Interviewer: The target is a helix-turn-helix transcriptional regulator from Bacillota, and the binder an antibody Fv, numbered sequentially along its heavy chain (HC) and light chain (LC).

Target: MGVNRVKVARICKNLTQDEVSKLLGVTISTYNRKELGLVDFKREEVLRLAKILDLTLQDVNEIFFNNKLTDMLNKNQTA

Starting design: VH: QVQLVQSGAEVKKPGSSVKVSCKASGGFFKEMVISWVRQAPGQGLEWMGSILPLFRRANYAQKFQGRVTITADESTSTAYMELSSLRSEDTAVYYCARLEDTAFDHWGQGTLVTVSS VL: DIQMTQSPSSVSASVGDRVTITCRASQGINNYLNWYQQKPGKAPKLLIYAVSNLQSGVPSRFSGSGSGTDFTLTISSLQPEDFATYYCQQGPGTPTFGQGTKVEIK

The predicted pose of the binder on its target:
Amino acid sequence: MGVNRVKVARICKNLTQDEVSKLLGVTISTYNRKELGLVDFKREEVLRLAKILDLTLQDVNEIFFNNKLTDMLNKNQTA
Amino acid sequence: QVQLVQSGAEVKKPGSSVKVSCKASGGFFKEMVISWVRQAPGQGLEWMGSILPLFRRANYAQKFQGRVTITADESTSTAYMELSSLRSEDTAVYYCARLEDTAFDHWGQGTLVTVSS
Amino acid sequence: DIQMTQSPSSVSASVGDRVTITCRASQGINNYLNWYQQKPGKAPKLLIYAVSNLQSGVPSRFSGSGSGTDFTLTISSLQPEDFATYYCQQGPGTPTFGQGTKVEIK
């Protein structure tokens, strides 16, 4: 998972770690560890982050899945 | 060593638009948060908006919502700020800057935009 | 938006003087307070981020302190290259800047 990508997505929205940690329901210490890539975001936290950071499906794919979701869908659509 | 190099000074008439460029080097442009900050002559600094090229979407200061468009071109590592419906009070030096966490840690050299009849 | 008020608006000082500039936020901003130096005709330069952390390459005569709504930039022994305008800036929400403090030769 791209550590810089979550951080820069938050920065672009003018949000602090303190603000995002409150919205996710985790401590700021836990959030910082997640943003640094030391602990993964849970599936539900990714969904909440998408809402908090105003992310599209393409953004989520790029940030959290390294664009792998598109690769899987494209393969499934070629028949 | 991030560097930001801006386009040259412009003289514009009221009611027209201006588009200022900001070419980035020395970093990974796609993951830079590029901001635009302006400074009227003898005045302080005013944030206008930011873009993350990864998203291709901008976050705008409410004051400029509807008049400013910020874009990015990954192929040239260049961000753009376009301000429309120019007025004399838009005369200012326009800076691009990298937003790192809450601070602007690298700045372009500035672009003077003069709006006069 | 959070308003940032600097004082004094200007200070007249001599080389070697201790200079103190204050910055007040209209509401609490935690530790998201930054300081910039700007010389005439130049872009601002980041000096201090997150209240008290010196940016790389910034001399140790610069220091920052404060919390909540009240913050201070101190130049312990003013040098000729320090005559400039200084701005504080808060980060939470819409970034906003103080109106500036001009440090000039006495």
């Amino acid at each position: 998972m791209g550590v810089n990508r979550v951080k820069v997505a938050r920065i672009c929205k003018n949000l602090t770690q303190d603000e995002v940690s409150k919205l996710l329901g985790v401590t700021i210490s836990t959030y910082n560890r997640k943003e640094l890539g030391l602990v993964d975001f849970k599936r539900e936290e990714v969904l909440r982050l998408a809402k908090i950071l105003d992310l599209t499906l393409q953004d989520v794919n790029e940030i959290f899945f390294n664009n792998k979701l598109t690769d899987m869908l494209n393969k499934n659509q070629t028949a | 060593q991030v560097q930001l190099v801006q386009s040259g000074a412009e003289v514009k008439k009221p009611g027209s638009s201006v588009k200022v460029s900001c070419k980035a080097s020395g970093g990974f442009f796609k993951e830079m948060v590029i901001s635009w900050v302006r400074q009227a002559p003898g005045q302080g600094l005013e944030w206008m908006g930011s873009i993350l090229p990864l998203f291709r979407r901008a976050n705008y200061a409410q004051k400029f919502q509807g008049r400013v468009t910020i874009t990015a071109d990954e192929s040239t590592s260049t961000a753009y700020m376009e301000l429309s419906s120019l007025r004399s009070e838009d005369t200012a030096v326009y800076y691009c800057a990298r937003l790192e966490d809450t601070a602007f840690d690298h700045w372009g050299q500035g672009t003077l935009v003069t709006v006069s009849s | 938006d959070i308003q940032m008020t600097q004082s004094p608006s200007s200070v007249s000082a001599s080389v070697g003087d201790r200079v103190t500039i204050t910055c007040r936020a209209s509401q609490g901003i935690n530790n998201y307070l930054n300081w910039y130096q700007q010389k005439p005709g130049k872009a601002p330069k980041l000096l201090i981020y997150a209240v008290s952390n010196l940016q790389s390459g910034v001399p140790s005569r610069f220091s920052g302190s404060g919390s909540g709504t009240d913050f201070t930039l101190t130049i312990s022994s003013l040098q000729p290259e320090d005559f400039a305008t200084y701005y504080c800036q808060q980060g939470p929400g819409t970034p906003t800047f103080g109106q500036g403090t001009k440090v000039e030769i006495k």

How does it sit?

Designer: All structures and binding effects here are computed, not observed. HC V33, L52 and L99 cover a hydrophobic patch formed by target V8, A9, I11 and C12. Along that helix, HC E31, E100 and D101 pair with target R5, K7 and R10, respectively. CDR-H2 also reaches target D59, while the LC meets the loop carrying target N14 and T16.

Interviewer: Would L to S at HC position 54 cost it grip?

Designer: No, its predicted grip stays about the same. This CDR-H2 leucine packs against target R5. Serine hydrogen-bonds to R5 instead, while HC E31 loses its salt bridge there. The changes may cancel, and leucine stays.

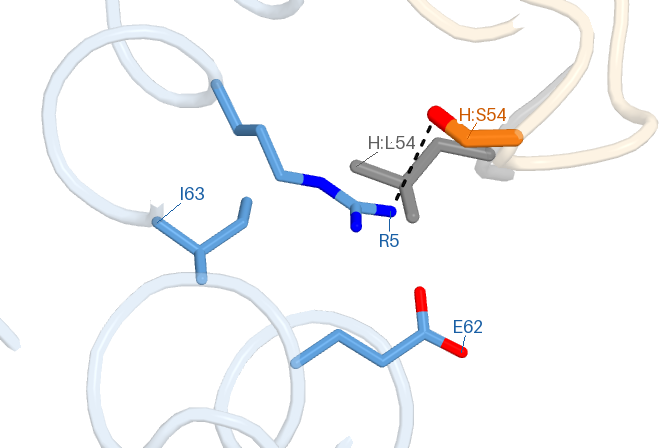
HC L to S at position 54 near target R5, E62 and I63, with the old side chain gray, the new orange and target residues blue. In every panel, a dashed line is a polar contact in that particular model; the text goes by what most predictions agree on, which may be fewer bonds.

Interviewer: Is the interaction likely to be reinforced by Y to Q at LC position 32?

Designer: No, it is predicted to weaken. Both side chains rest against target T16 from CDR-L1, but flexible glutamine probably covers it less well than a broad aromatic ring.

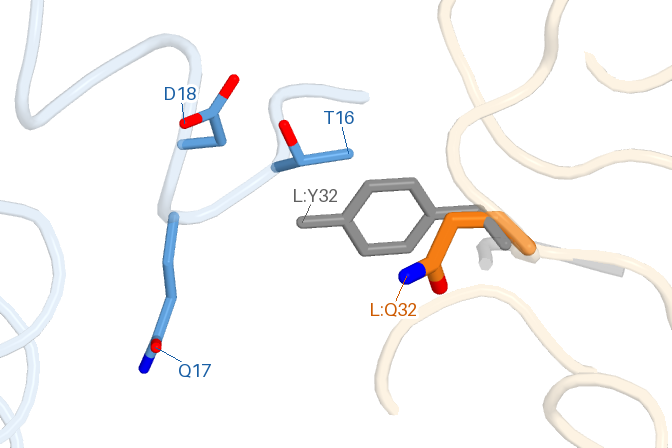
LC Y to Q at position 32 beside target T16, Q17 and D18.

Interviewer: Should I worry about D to I at HC position 101?

Designer: Yes, binding is predicted to worsen sharply. The CDR-H3 aspartate forms a salt bridge with target R10, which isoleucine cannot do. The variant has no reliable pose, so blaming the lost charge is an inference.

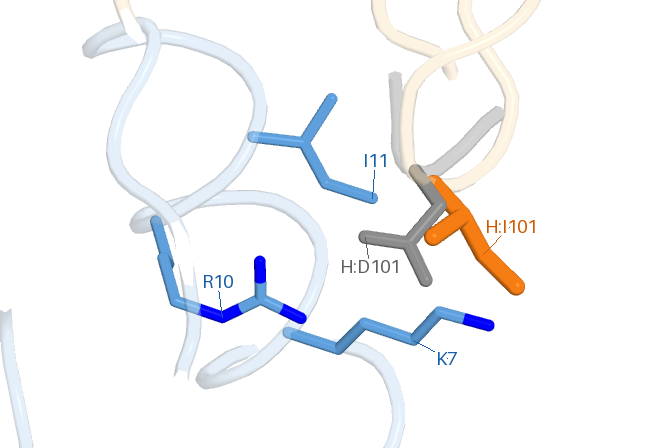
HC D to I at position 101, overlaid on the earlier pose, with target K7, R10 and I11.

Interviewer: Do F to E at HC position 55 and N to S at HC position 59 compromise binding?

Designer: Yes, severely in the prediction, and the pose is uncertain. HC F55 lies against target A9, L55, D59 and I63, and HC N59 hydrogen-bonds to the backbone of target C12. Glutamate would bring negative charge to a largely hydrophobic site beside an aspartate, and serine may fall short of that backbone. Either could be responsible.

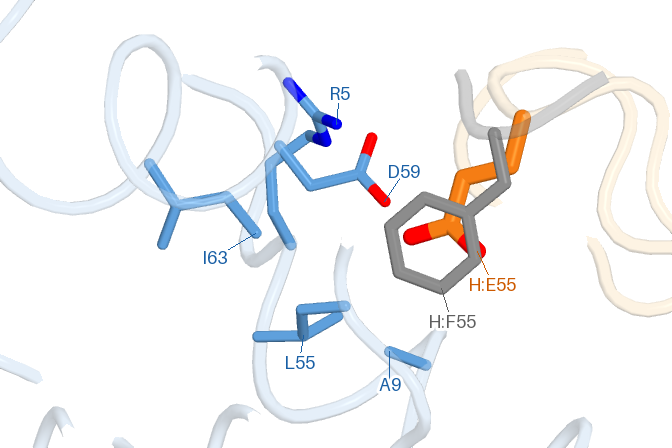
HC F to E at position 55 with target R5, A9, L55, D59 and I63.

Interviewer: With E to V at HC position 31 and Y to N at LC position 32, would the grip loosen?

Designer: Yes, it is expected to loosen, with no dependable pose. Valine cannot keep the CDR-H1 salt bridge to target R5, and asparagine offers target T16 less surface. Replacing that tyrosine is already unfavorable alone, so valine need not be the cause.

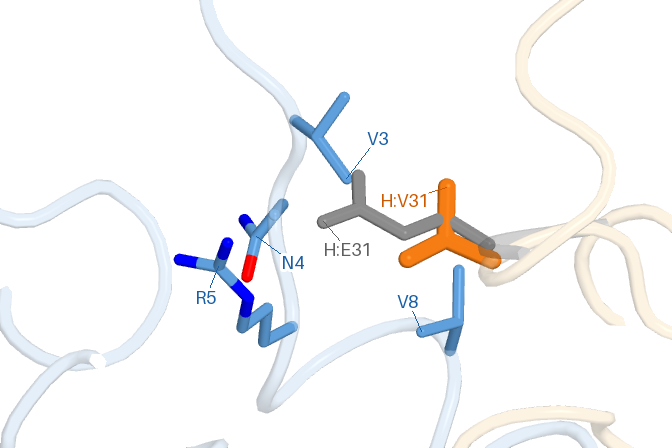
HC E to V at position 31 near target V3, N4, R5 and V8.

Interviewer: Might D to K at HC position 101, with Y to L at LC position 32, reinforce the interaction?

Designer: No, it is predicted to be badly undermined, and the placement is unresolved. Lysine would face target R10 with like charge, while leucine removes the ring against target T16. Repulsion is plausible, but their shares cannot be separated.

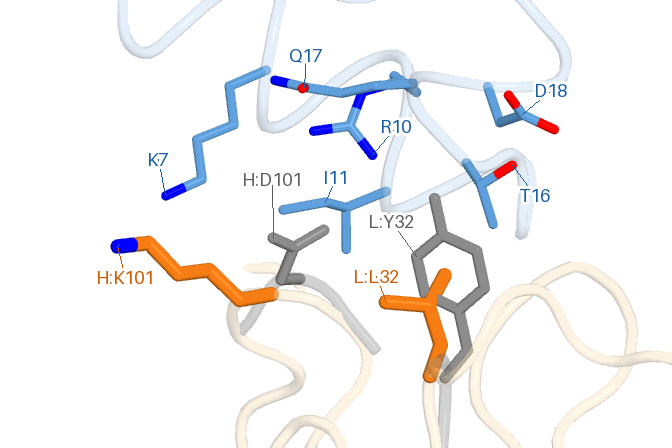
HC D to K at position 101 and LC Y to L at position 32, overlaid on the earlier pose, with target K7, R10, I11, T16, Q17 and D18.

Interviewer: Is L to Q at HC position 54 cause for concern?

Designer: Yes, predicted binding worsens. Glutamine only grazes target R5 and E62. Since serine is tolerated, polarity alone isn't the explanation. Glutamine may give up leucine's packing without gaining serine's hydrogen bond.

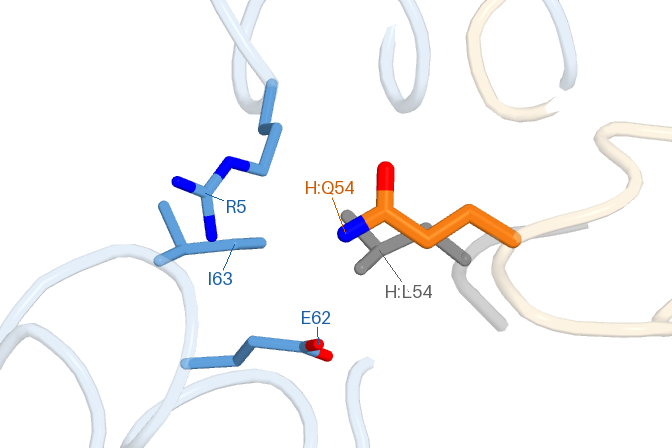
HC L to Q at position 54 near target R5, E62 and I63.

Interviewer: Does F to L at HC position 55 compromise binding?

Designer: No, it's a predicted improvement and becomes the working design. Leucine keeps only target D59 among phenylalanine's partners, while HC K30 gains a salt bridge with target E62. A smaller hydrophobe may let the loops settle better, though its own contacts don't explain the gain.

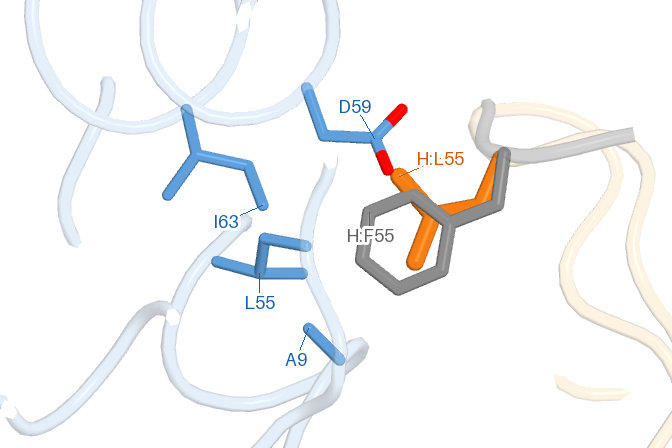
HC F to L at position 55 with target A9, L55, D59 and I63.

Interviewer: Would a variant with M to L at HC position 32 and D to E at HC position 101 lose grip?

Designer: No, its modelled grip is about the same, so neither is kept. Position 32 has no steady target contact either way. Glutamate retains the bridge to target R10 and touches I11, but approaches the like-charged target E35. HC L55 gains target I63, while HC E31 and W47 lose packing on target R5 and N14, respectively.

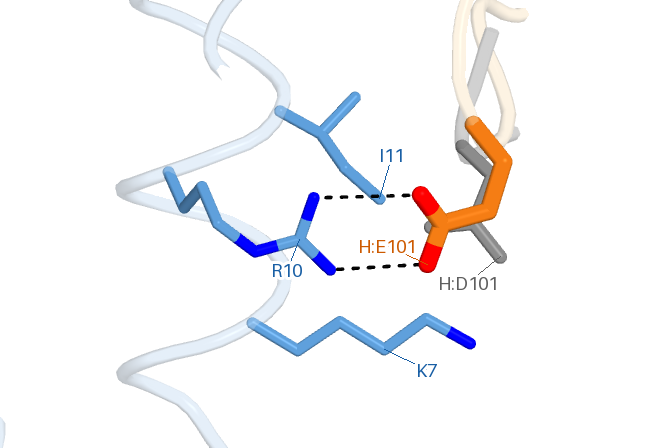
HC D to E at position 101 beside target K7, R10 and I11.

Interviewer: Could R to M at HC position 57, with D to E at HC position 101, strengthen the interaction?

Designer: No, predicted strength is about level, and the working design stands. Arginine bonds to target D59 and the D54 backbone, whereas methionine lies against target A9, C12 and K13. Glutamate still pairs with target R10, and HC L55 gains target I63, but HC K30 and L54 lose target E62. New packing may offset the lost polar contacts.

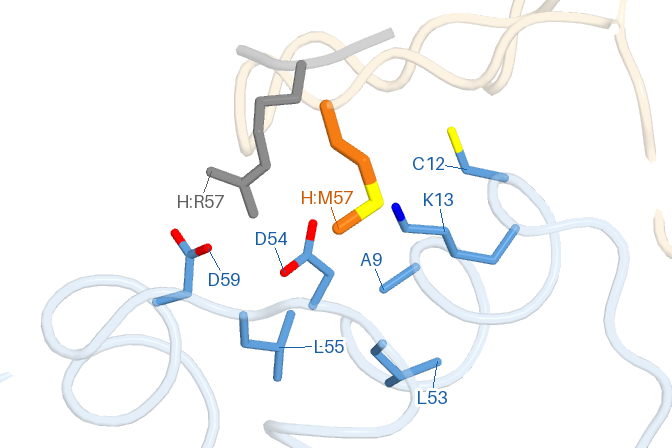
HC R to M at position 57 with target A9, C12, K13, L53, D54, L55 and D59.

Interviewer: Should K to F at HC position 30, with P to T at LC position 92, worry me?

Designer: Yes, predicted binding is far worse. Phenylalanine gives up the salt bridge to target E62 and merely brushes target R5. In CDR-L3, threonine trades proline's packing on target T16 for a hydrogen bond to E19. That bond apparently cannot cover the losses, but neither mutation is isolated.

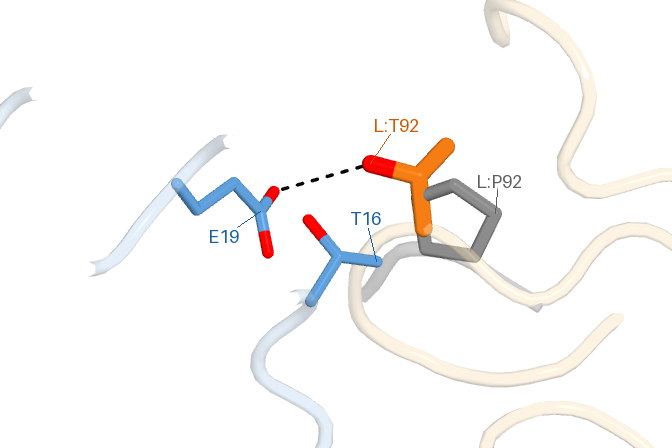
LC P to T at position 92 near target T16 and E19.

Interviewer: Do D to E at HC position 101 and P to S at LC position 92 compromise binding?

Designer: No, they improve it in the prediction, and both enter the working design. The longer glutamate bridges target K7 as well as R10, despite nearby E35. Serine only skims target N14, T16 and E19. HC L55 gains target I63, while the HC K30 bridge and LC G93's backbone-to-backbone bond with target N14 disappear. Glutamate's other pairings are neutral, so the gain may depend on this combination.

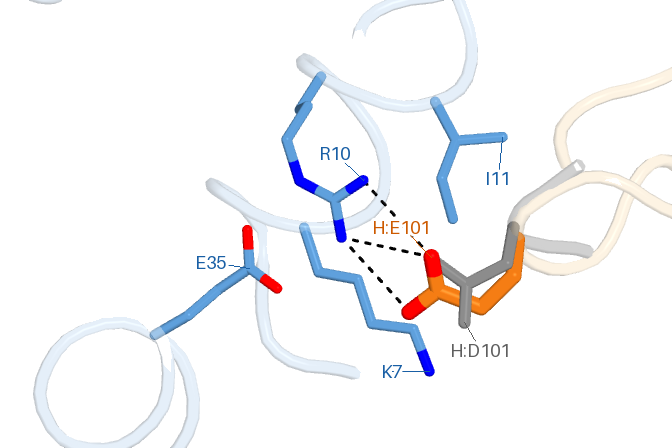
HC D to E at position 101 with target K7, R10, I11 and E35.

Interviewer: Would E to F at HC position 31, with A to T at HC position 58, loosen the grip?

Designer: Yes, greatly, according to the prediction. Phenylalanine touches target R5 without the salt bridge, and position 58 has no steady target contact before or after. The pose shifts, costing HC E101 its packing on target K7 and LC P95 its packing on target N14. This variant alone cannot say which mutation is responsible.

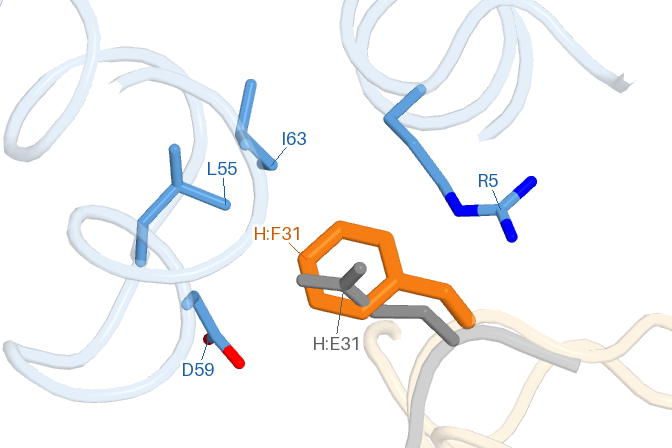
HC E to F at position 31, with the old binder overlaid on the new pose, and target R5, L55, D59 and I63.

Interviewer: Are E to G at HC position 100 and G to V at LC position 93 likely to reinforce the interaction?

Designer: No, a large loss is predicted, without a trustworthy pose. Glycine removes a salt bridge to target K7 and may make CDR-H3 floppier. Valine adds bulk where glycine just grazes target N14. Either might matter.

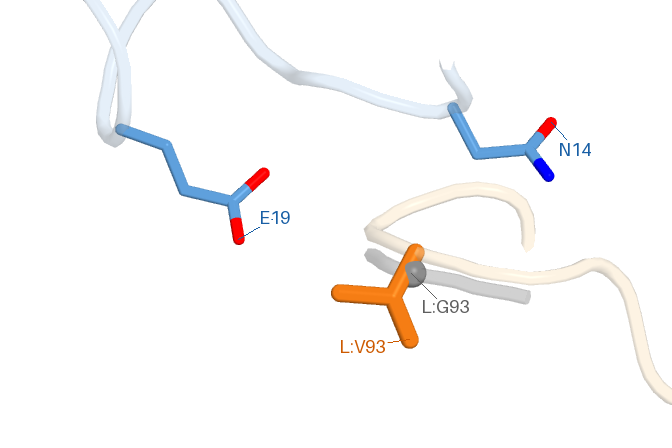
LC G to V at position 93, overlaid on the earlier pose, with target N14 and E19.

Interviewer: Should I worry about E to F at HC position 31 alone?

Designer: No, predicted binding hardly changes, and glutamate stays. The ring lies against target V3 and R5, perhaps compensating for the salt bridge. That implicates HC T58 in the paired variant's loss, at least alongside phenylalanine, possibly through the shape of CDR-H2.

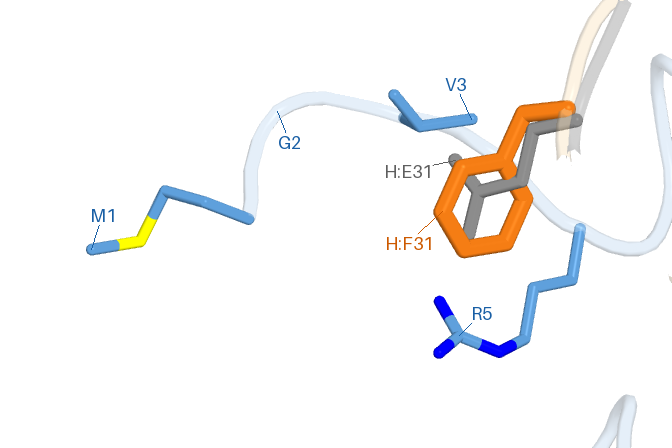
HC E to F at position 31 with target M1, G2, V3 and R5.

Interviewer: Which design comes out best?

Designer: The one with F to L at HC position 55, D to E at HC position 101 and P to S at LC position 92. It is predicted to bind far better than the start, with moderate confidence in the interface.

Final design: VH: QVQLVQSGAEVKKPGSSVKVSCKASGGFFKEMVISWVRQAPGQGLEWMGSILPLLRRANYAQKFQGRVTITADESTSTAYMELSSLRSEDTAVYYCARLEETAFDHWGQGTLVTVSS VL: DIQMTQSPSSVSASVGDRVTITCRASQGINNYLNWYQQKPGKAPKLLIYAVSNLQSGVPSRFSGSGSGTDFTLTISSLQPEDFATYYCQQGSGTPTFGQGTKVEIK

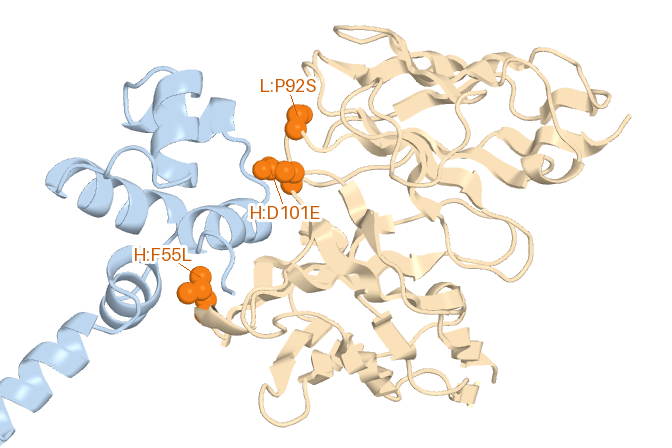
The final complex, target pale blue and binder pale orange, with changed side chains as orange spheres.

Interviewer: What does this target want from a binder?

Designer: The predictions favor acids facing target K7 and R10, especially at HC 101, and leucine over phenylalanine at HC 55, against target D59 and I63. Hydrophobic HC V33, L52 and L99 cover the helix in the best model, though none is varied. There, HC R56 pairs with target D59 and E62, HC R57 with target D59, and LC N30 with target D18. LC 32 prefers tyrosine by target T16 and D18. Near target R5, HC 31 accepts glutamate or phenylalanine, and HC 54 leucine or serine.

The predictions argue against glutamine at HC 54 or LC 32, isoleucine at HC 101 and probably threonine at HC 58. Lysine at HC 101, glutamate at HC 55, glycine at HC 100 and valine at LC 93 also look risky, though that evidence comes only from paired mutations.